Designing a minibinder against a Vibrio sex pilus protein

The target, a sex pilus assembly and synthesis protein from Vibrio: MKKTLLISGFLISSLGLAAPSYAVNEKDCAIWLCLPQGFPSGCGDAKSAFKDRLKKFKPPLPDFGQCIVKDAPIQGATMTSRETPAARMQDGSFIDGQKCVRYVDSGGQDHQLIWEPKGCVSTWYFTETFMDGQKYGNKYYYQR

The starting design, a 64-residue minibinder: QSRAERIRRRLRKVREDFRRFQRVYELIARKLEGSPKAEREKFKKLYEVHSANMESEIEKIKKQ

The predicted pose of the binder on its target:
Amino acid sequence: MKKTLLISGFLISSLGLAAPSYAVNEKDCAIWLCLPQGFPSGCGDAKSAFKDRLKKFKPPLPDFGQCIVKDAPIQGATMTSRETPAARMQDGSFIDGQKCVRYVDSGGQDHQLIWEPKGCVSTWYFTETFMDGQKYGNKYYYQR
Amino acid sequence: QSRAERIRRRLRKVREDFRRFQRVYELIARKLEGSPKAEREKFKKLYEVHSANMESEIEKIKKQ
């Protein structure tokens, strides 16, 4: 019989140990305070941590639950975030929710490269934060 | 619709955002109580700078 539902079995190996008190990276957690305001004065360490996360292909923000005391169900205390692509346009504007994609126009000119949306130069991203499901702060745009 | 009404709505929004910021800071600061003092002080300084900026913004709006 191979239905060995082993989920419980592997969890037993950790029962004799308290979950390690992991060190909270305060610079990463400070991104939650800094990004929604656009990293103003005093946010230099948080901005560096944010850039380092992007370089390492990590989410822009750490898990909010790891930045707070988990037993505090305080109303208005839950933050979430969403990263969304944005097409950077030649004029410096963004079209939110779209990537700047390149494809070959196979129905017309041979080997012609088409950028969509027209006039885009690169794909950027932005992050929004939410407090208890409501938008908080401003979009913050960046390249990965 | 009126200028005074737009200013009141803007103040209400900024003050509510400030309260939300303070709540987030308090939650994270509680988690960091076990961290080295130098790290806690850096985090507190970040809070103080942002709070001063938000208070300054409120005063600017009041004087329009």

The site had a hydrophobic center formed by the target's helical Leu33, Phe64 and Cys67 and its strand residues Met79 and Met131. Around it lay the target's acidic Glu26 and loops bearing Gln37 to Cys43, Ile68 to Ala77, and Gln134 to Asn138. The binder met this surface with two helices. All structures here, and every gain, loss or tie, were computed rather than measured. Each trial began from the working design, the best found so far, and mutations always refer to the binder.

Trial 1. L27F replaced a first-helix leucine that rested on the target's Ile68, Ile74 and Ala77. With L27F present, the binder's predicted hold loosened sharply, and the mutation was dropped. No reliable bound arrangement emerged. A rigid ring may have fitted poorly against these loops, though there were no dependable contacts to confirm it.

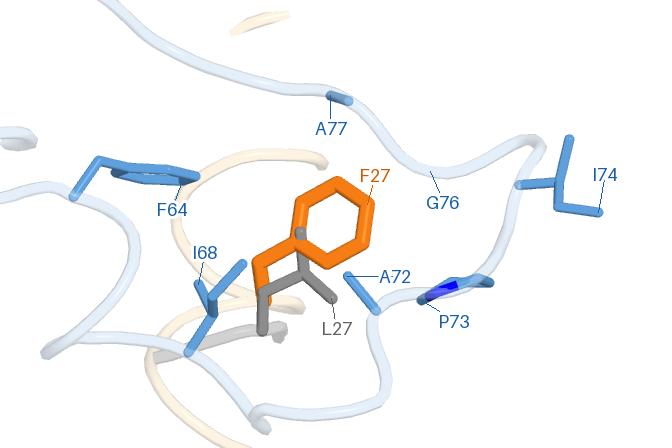
L27F near the target's Ile68, Ile74 and Ala77, with the old side chain gray, the new one orange and target residues blue. Only one of the repeated predictions is pictured each time, with dashes for its possible hydrogen bonds; some don't hold up in repeat predictions, and the text doesn't count them.

Trial 2. L32V shortened a first-helix side chain that touched the target's Val24 and Glu26. As a result, predicted affinity increased, and L32V entered the working design. Valine kept only the Glu26 contact, and binder Leu27 lost target Ile74. However, binder Ile28 gained the target's Leu33 and Phe64, and binder Ser35 reached Glu26. The smaller residue perhaps let the helix settle onto the hydrophobic center.

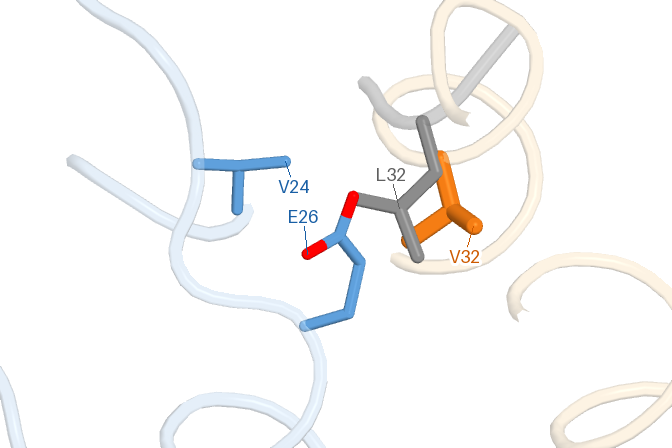
L32V beside the target's Val24 and Glu26.

Trial 3. V24L+E39I changed both helices. Binder Val24 had sat on the target's Leu33, Phe64 and Met79, while Glu39 lay against the similarly charged target Glu26. The variant looked like a better binder in the model, and both mutations were kept. Leu24 retained valine's partners and added target Tyr136, while Ile39 leaned on target Lys27. Fuller hydrophobic packing and relief of charge repulsion were both plausible causes, which this trial could not separate.

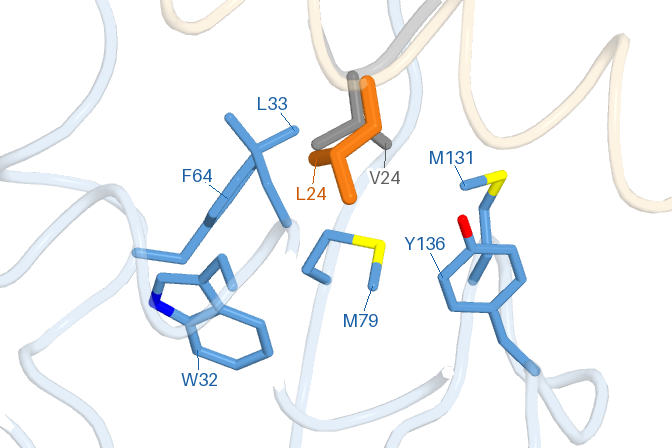
V24L among the target's Leu33, Phe64, Met79 and Tyr136.

Trial 4. K31W+F43N altered a first-helix lysine lying along the target's Cys67 and Ile68, and a second-helix phenylalanine covering its Glu26, Cys29, Ala30 and Leu33. For this variant, the computed strength of binding shrank greatly, and the pair was discarded. Neither new residue held a stable contact with the target. Polar asparagine may have been a poor cover for that largely nonpolar patch, or tryptophan too bulky for its position.

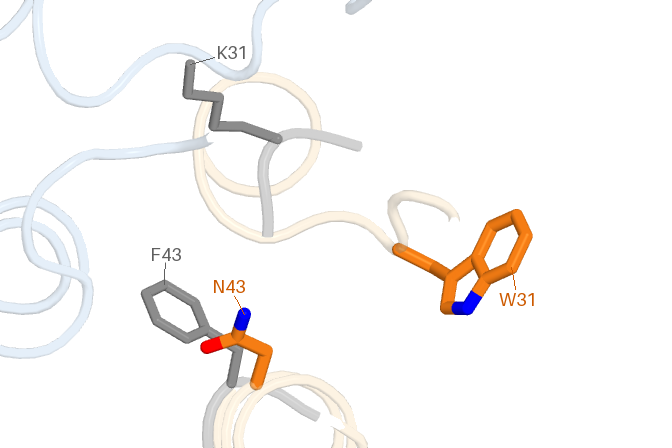
K31W+F43N, with the old binder superimposed on the new pose and no target residue near enough to draw.

Trial 5. Y25E+R30M changed two first-helix residues: Tyr25, which lay on target Leu33, and Arg30, which only grazed target Val69. The binder with this pair was predicted to be a much weaker hit than the working design and was set aside. Glu25 scarcely reached Leu33, Met30 found no lasting partner, and binder His50 lost target Gln37. Trading a ring for a charge beside Leu33 was the likelier cost, though it was not tested alone.

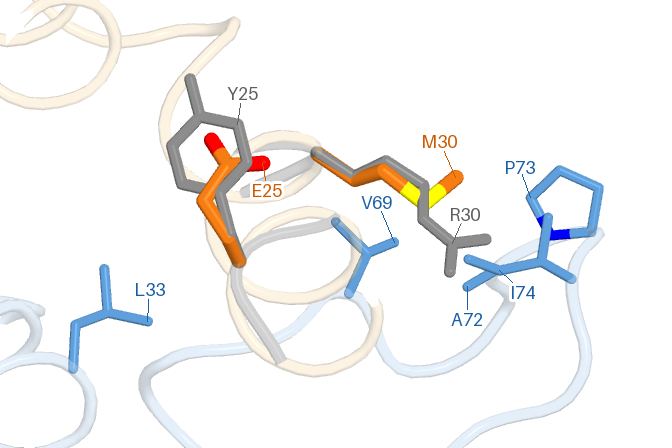
Y25E+R30M with the target's Leu33, Val69 and Ile74.

Trial 6. I28F enlarged a first-helix residue seated on the target's Leu33 and Phe64. Introduced into the working design, it produced a predicted loss in binding, so isoleucine stayed. The ring kept both partners and added the target's Cys29, Trp32, Cys67 and Ile68. Meanwhile, binder Leu24, Tyr25 and Phe43 lost the target's Tyr136, Leu33 and Cys29, respectively. The ring apparently gained its contacts at its neighbors' expense.

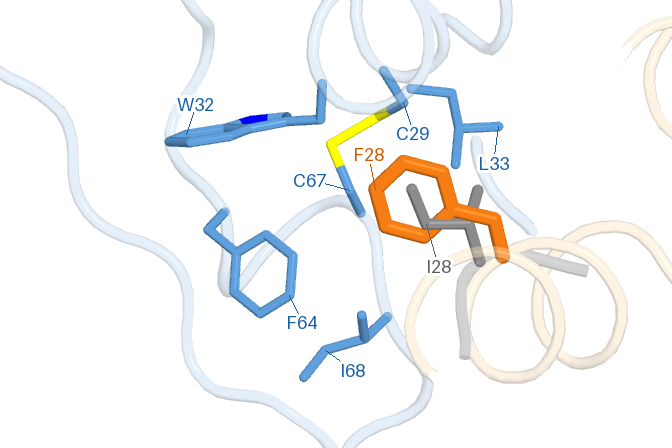
I28F among the target's Cys29, Trp32, Leu33, Phe64, Cys67 and Ile68.

Trial 7. L46F replaced a second-helix leucine nestled against the target's Leu33, Cys34 and Cys43. Once L46F was present, the modelled hold on the target loosened greatly, and leucine was retained. Phenylalanine touched the same residues plus target Gly42, so the contacts did not explain the loss.

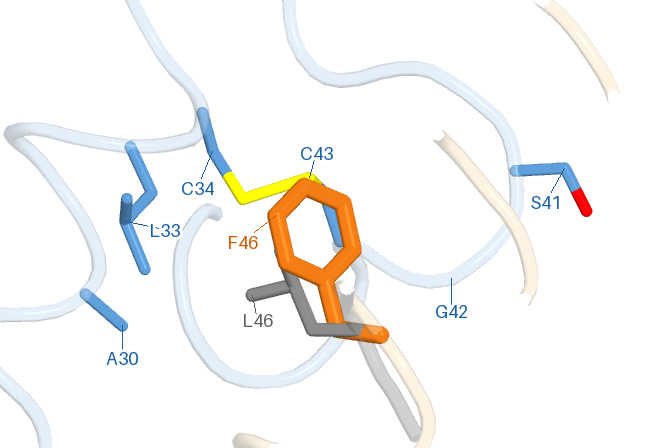
L46F near the target's Leu33, Cys34, Gly42 and Cys43.

Trial 8. R20K+F43I changed Arg20, which lay on the target's Met131 and Tyr136 and hydrogen-bonded to the backbone of its Gln134 and Lys135. It also changed Phe43, which covered the target's Glu26, Cys29, Ala30 and Leu33. Predicted affinity held about level, and the pair was not adopted. Lys20 lost only the Gln134 bond, while Ile43 touched only Ala30. New hydrogen bonds from binder Lys13 and Asp17 to the backbone of target Gly137 may have offset these losses.

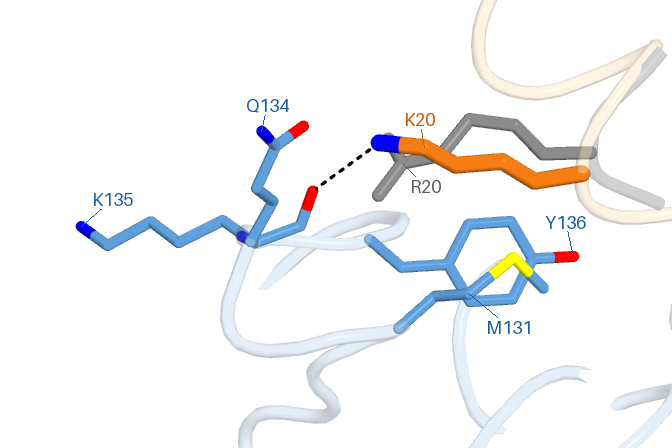
R20K beside the target's Met131, Gln134, Lys135 and Tyr136.

Trial 9. R23V+L27F+I28Y+L46A spanned both helices. Arg23 had hydrogen-bonded to the backbone of target Gln75, and Leu27 had touched the target's Gly76 and Ala77. Ile28 had rested on the target's Leu33 and Phe64, and Leu46 on its Leu33, Cys34 and Cys43. The variant looked like a far worse binder in the prediction and was abandoned. It had no trustworthy pose. Blame could not be assigned, although L27F and a ring at position 28 had each been unfavorable alone.

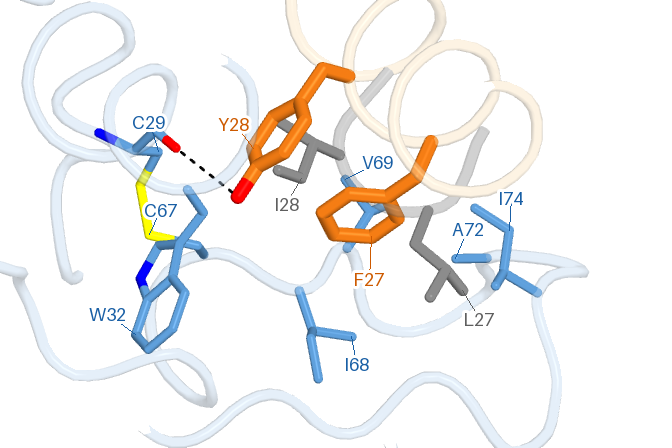
L27F+I28Y near the target's Trp32, Cys67, Ile68 and Ile74.

Trial 10. D17Y+L24F placed two rings on the first helix. Asp17 had only brushed target Tyr136, whereas Leu24 sat among the target's Leu33, Phe64, Met79 and Tyr136. For this variant, the expected strength of binding fell steeply, and neither mutation was kept. The complex could not be modelled with confidence. Phenylalanine may have overfilled the hydrophobic center, but the tyrosine could also have been responsible.

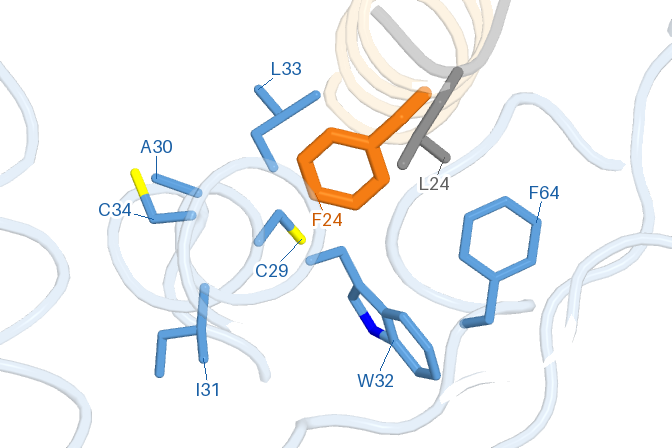
L24F, with the variant superimposed on the earlier design's pose, near the target's Trp32, Leu33 and Phe64.

Trial 11. E16R+R20M+H50V+N53H changed both ends of the contact surface. Glu16 had no stable partner, and Arg20 lay on the target's Met131 and Tyr136 while bonding to the nearby backbone. On the second helix, His50 touched target Gln37, and Asn53 hydrogen-bonded to target Ser41. This binder was computed to be a stronger hit and became the working design. Arg16 grazed target Gln134, Met20 kept arginine's packing without its hydrogen bonds, Val50 stayed on Gln37, and His53 met target Pro40. Binder Lys13 also gained hydrogen bonds to the target's Gly137 backbone and Asn138, and binder Asp17 settled on Tyr136. A better fit along that loop may have helped, but no single mutation could be credited.

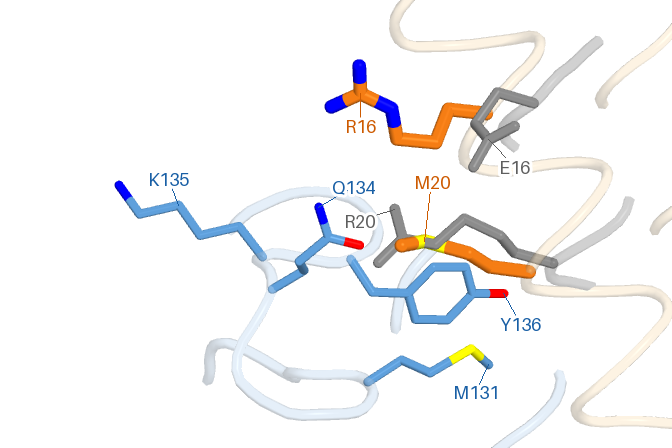
E16R+R20M beside the target's Met131, Gln134, Lys135 and Tyr136.

Trial 12. D17Y+V50S replaced Asp17, which now lay on target Tyr136 and hydrogen-bonded to the Gly137 backbone, and Val50, which touched target Gln37. Introduced into the working design, the pair produced a large predicted loss in binding and was rejected. Tyr17 touched both loop residues without the hydrogen bond, and Ser50 hardly reached Gln37. Binder Lys13 lost its bonds to the loop, and binder Phe21 lost Tyr136. Tyrosine may have disturbed the loop's fit, though serine could have shared the cost.

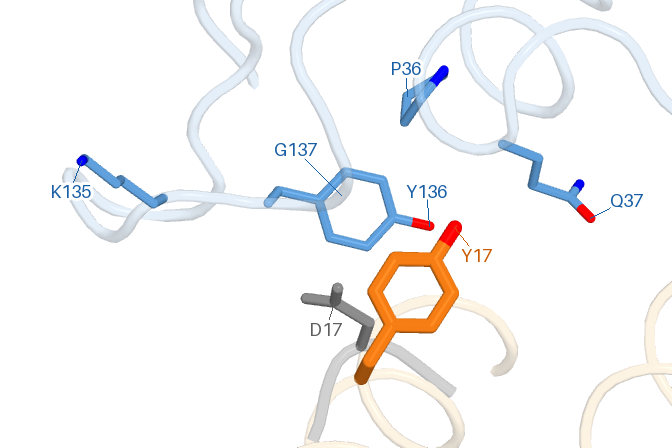
D17Y near the target's Lys135, Tyr136 and Gly137.

Trial 13. K31T shortened the lysine running along the target's Cys67, Ile68 and Val69. With K31T present, the predicted hold was about the same, and lysine stayed. Threonine kept all these partners and added hydrogen bonds to their backbone, while binder Phe43 lost target Cys29. The new bonds may have done little more than replace bonds to water.

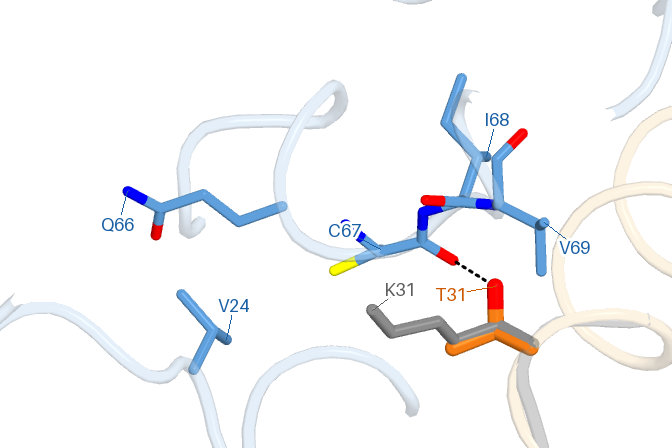
K31T beside the target's Cys67, Ile68 and Val69.

Trial 14. K13Y replaced the first-helix lysine that hydrogen-bonded to the target's Gly137 backbone and Asn138. Computed affinity held roughly steady, and the working design was unchanged. Tyrosine merely skimmed the target's Lys135 and Gly137. The lysine's bonds therefore seemed dispensable, and their loss was unlikely to explain trial 12 alone.

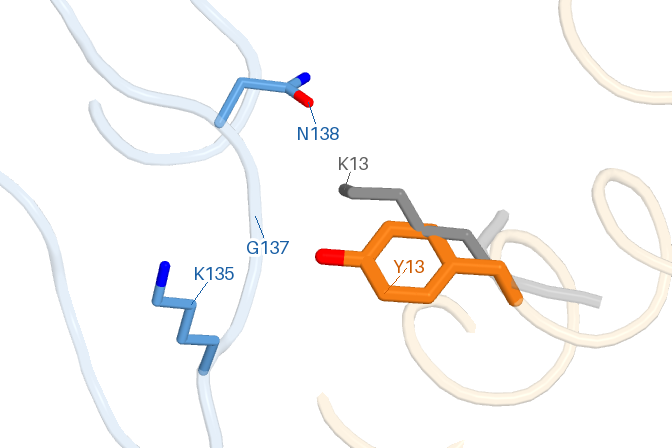
K13Y near the target's Lys135, Gly137 and Asn138.

Trial 15. Y25F removed the hydroxyl from the ring resting on target Leu33. The variant looked like neither a better nor a worse binder in the model, and tyrosine remained. Phenylalanine made the same contact, suggesting that the hydroxyl contributed little.

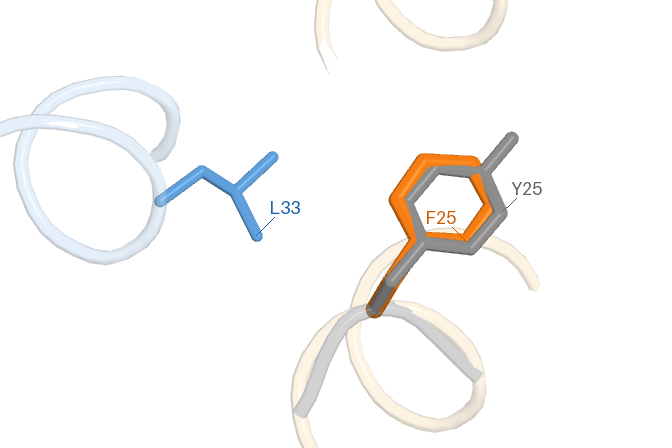
Y25F against the target's Leu33.

Trial 16. R30M+L46Y changed Arg30, which brushed the target's Val69 and Ile74, and Leu46, which sat on its Ala30, Leu33 and Cys43. For this variant, the predicted strength of binding persisted, and the pair was not carried forward. Met30 stayed peripheral, grazing the target's Val69 and Ala72. Tyr46 left Leu33 and touched the target's Ala30, Cys34, Cys43 and Ala46. A ring could thus be tolerated here, at least in this later design, so size alone did not explain trial 7. The tolerance of R30M also pointed toward Y25E as the problem in trial 5.

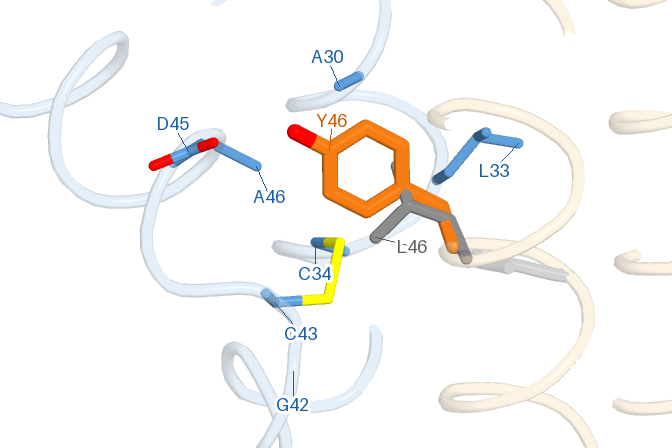
L46Y among the target's Ala30, Cys34, Cys43 and Ala46.

The best design was the one from trial 11, carrying E16R+R20M+V24L+L32V+E39I+H50V+N53H. It had a confidently modelled interface and was predicted to bind far better than the starting design.

Its sequence: QSRAERIRRRLRKVRRDFRMFQRLYELIARKVEGSPKAIREKFKKLYEVVSAHMESEIEKIKKQ

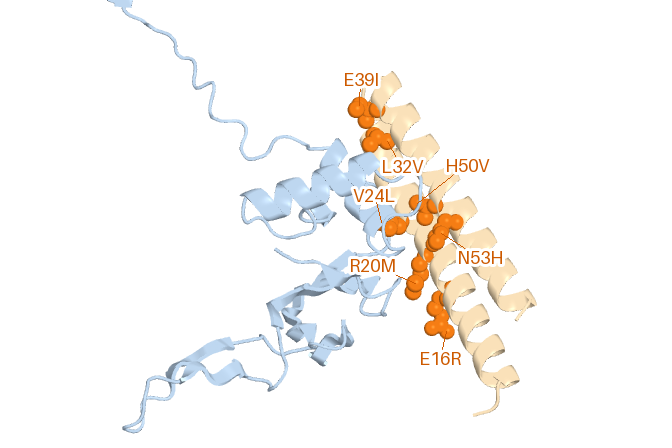
The whole final complex, with the target pale blue, the binder pale orange and side chains that differ from the start as orange spheres.

The predictions favored a well-fitted hydrophobic core over the target's Leu33, Phe64 and Met79. On the binder, that meant aliphatic residues at 24, 27 and 28, Phe21, and either tyrosine or phenylalanine at 25, supported by Phe43 and Leu46 from the second helix. Near target Glu26, they favored a compact valine at 32 and, as part of a pair, an uncharged residue at 39. Met20 on the target's Met131 and Tyr136, with Val50 and His53 on its Gln37 and Pro40, completed the interface, although these were favored only as a group with Arg16. Binder Asp17 and Arg23 supplied hydrogen bonds to the target's backbone, while positions 13, 30 and 31 tolerated some change.

The predictions argued against phenylalanine at 27 or 28, and at 46 in the design where it was tried. Evidence from combined mutations also cautioned against rings at 17, 24 or 31, glutamate at 25, asparagine at 43 and serine at 50. Throughout, they favored side chains that fitted alongside their neighbors over those that simply touched more of the target.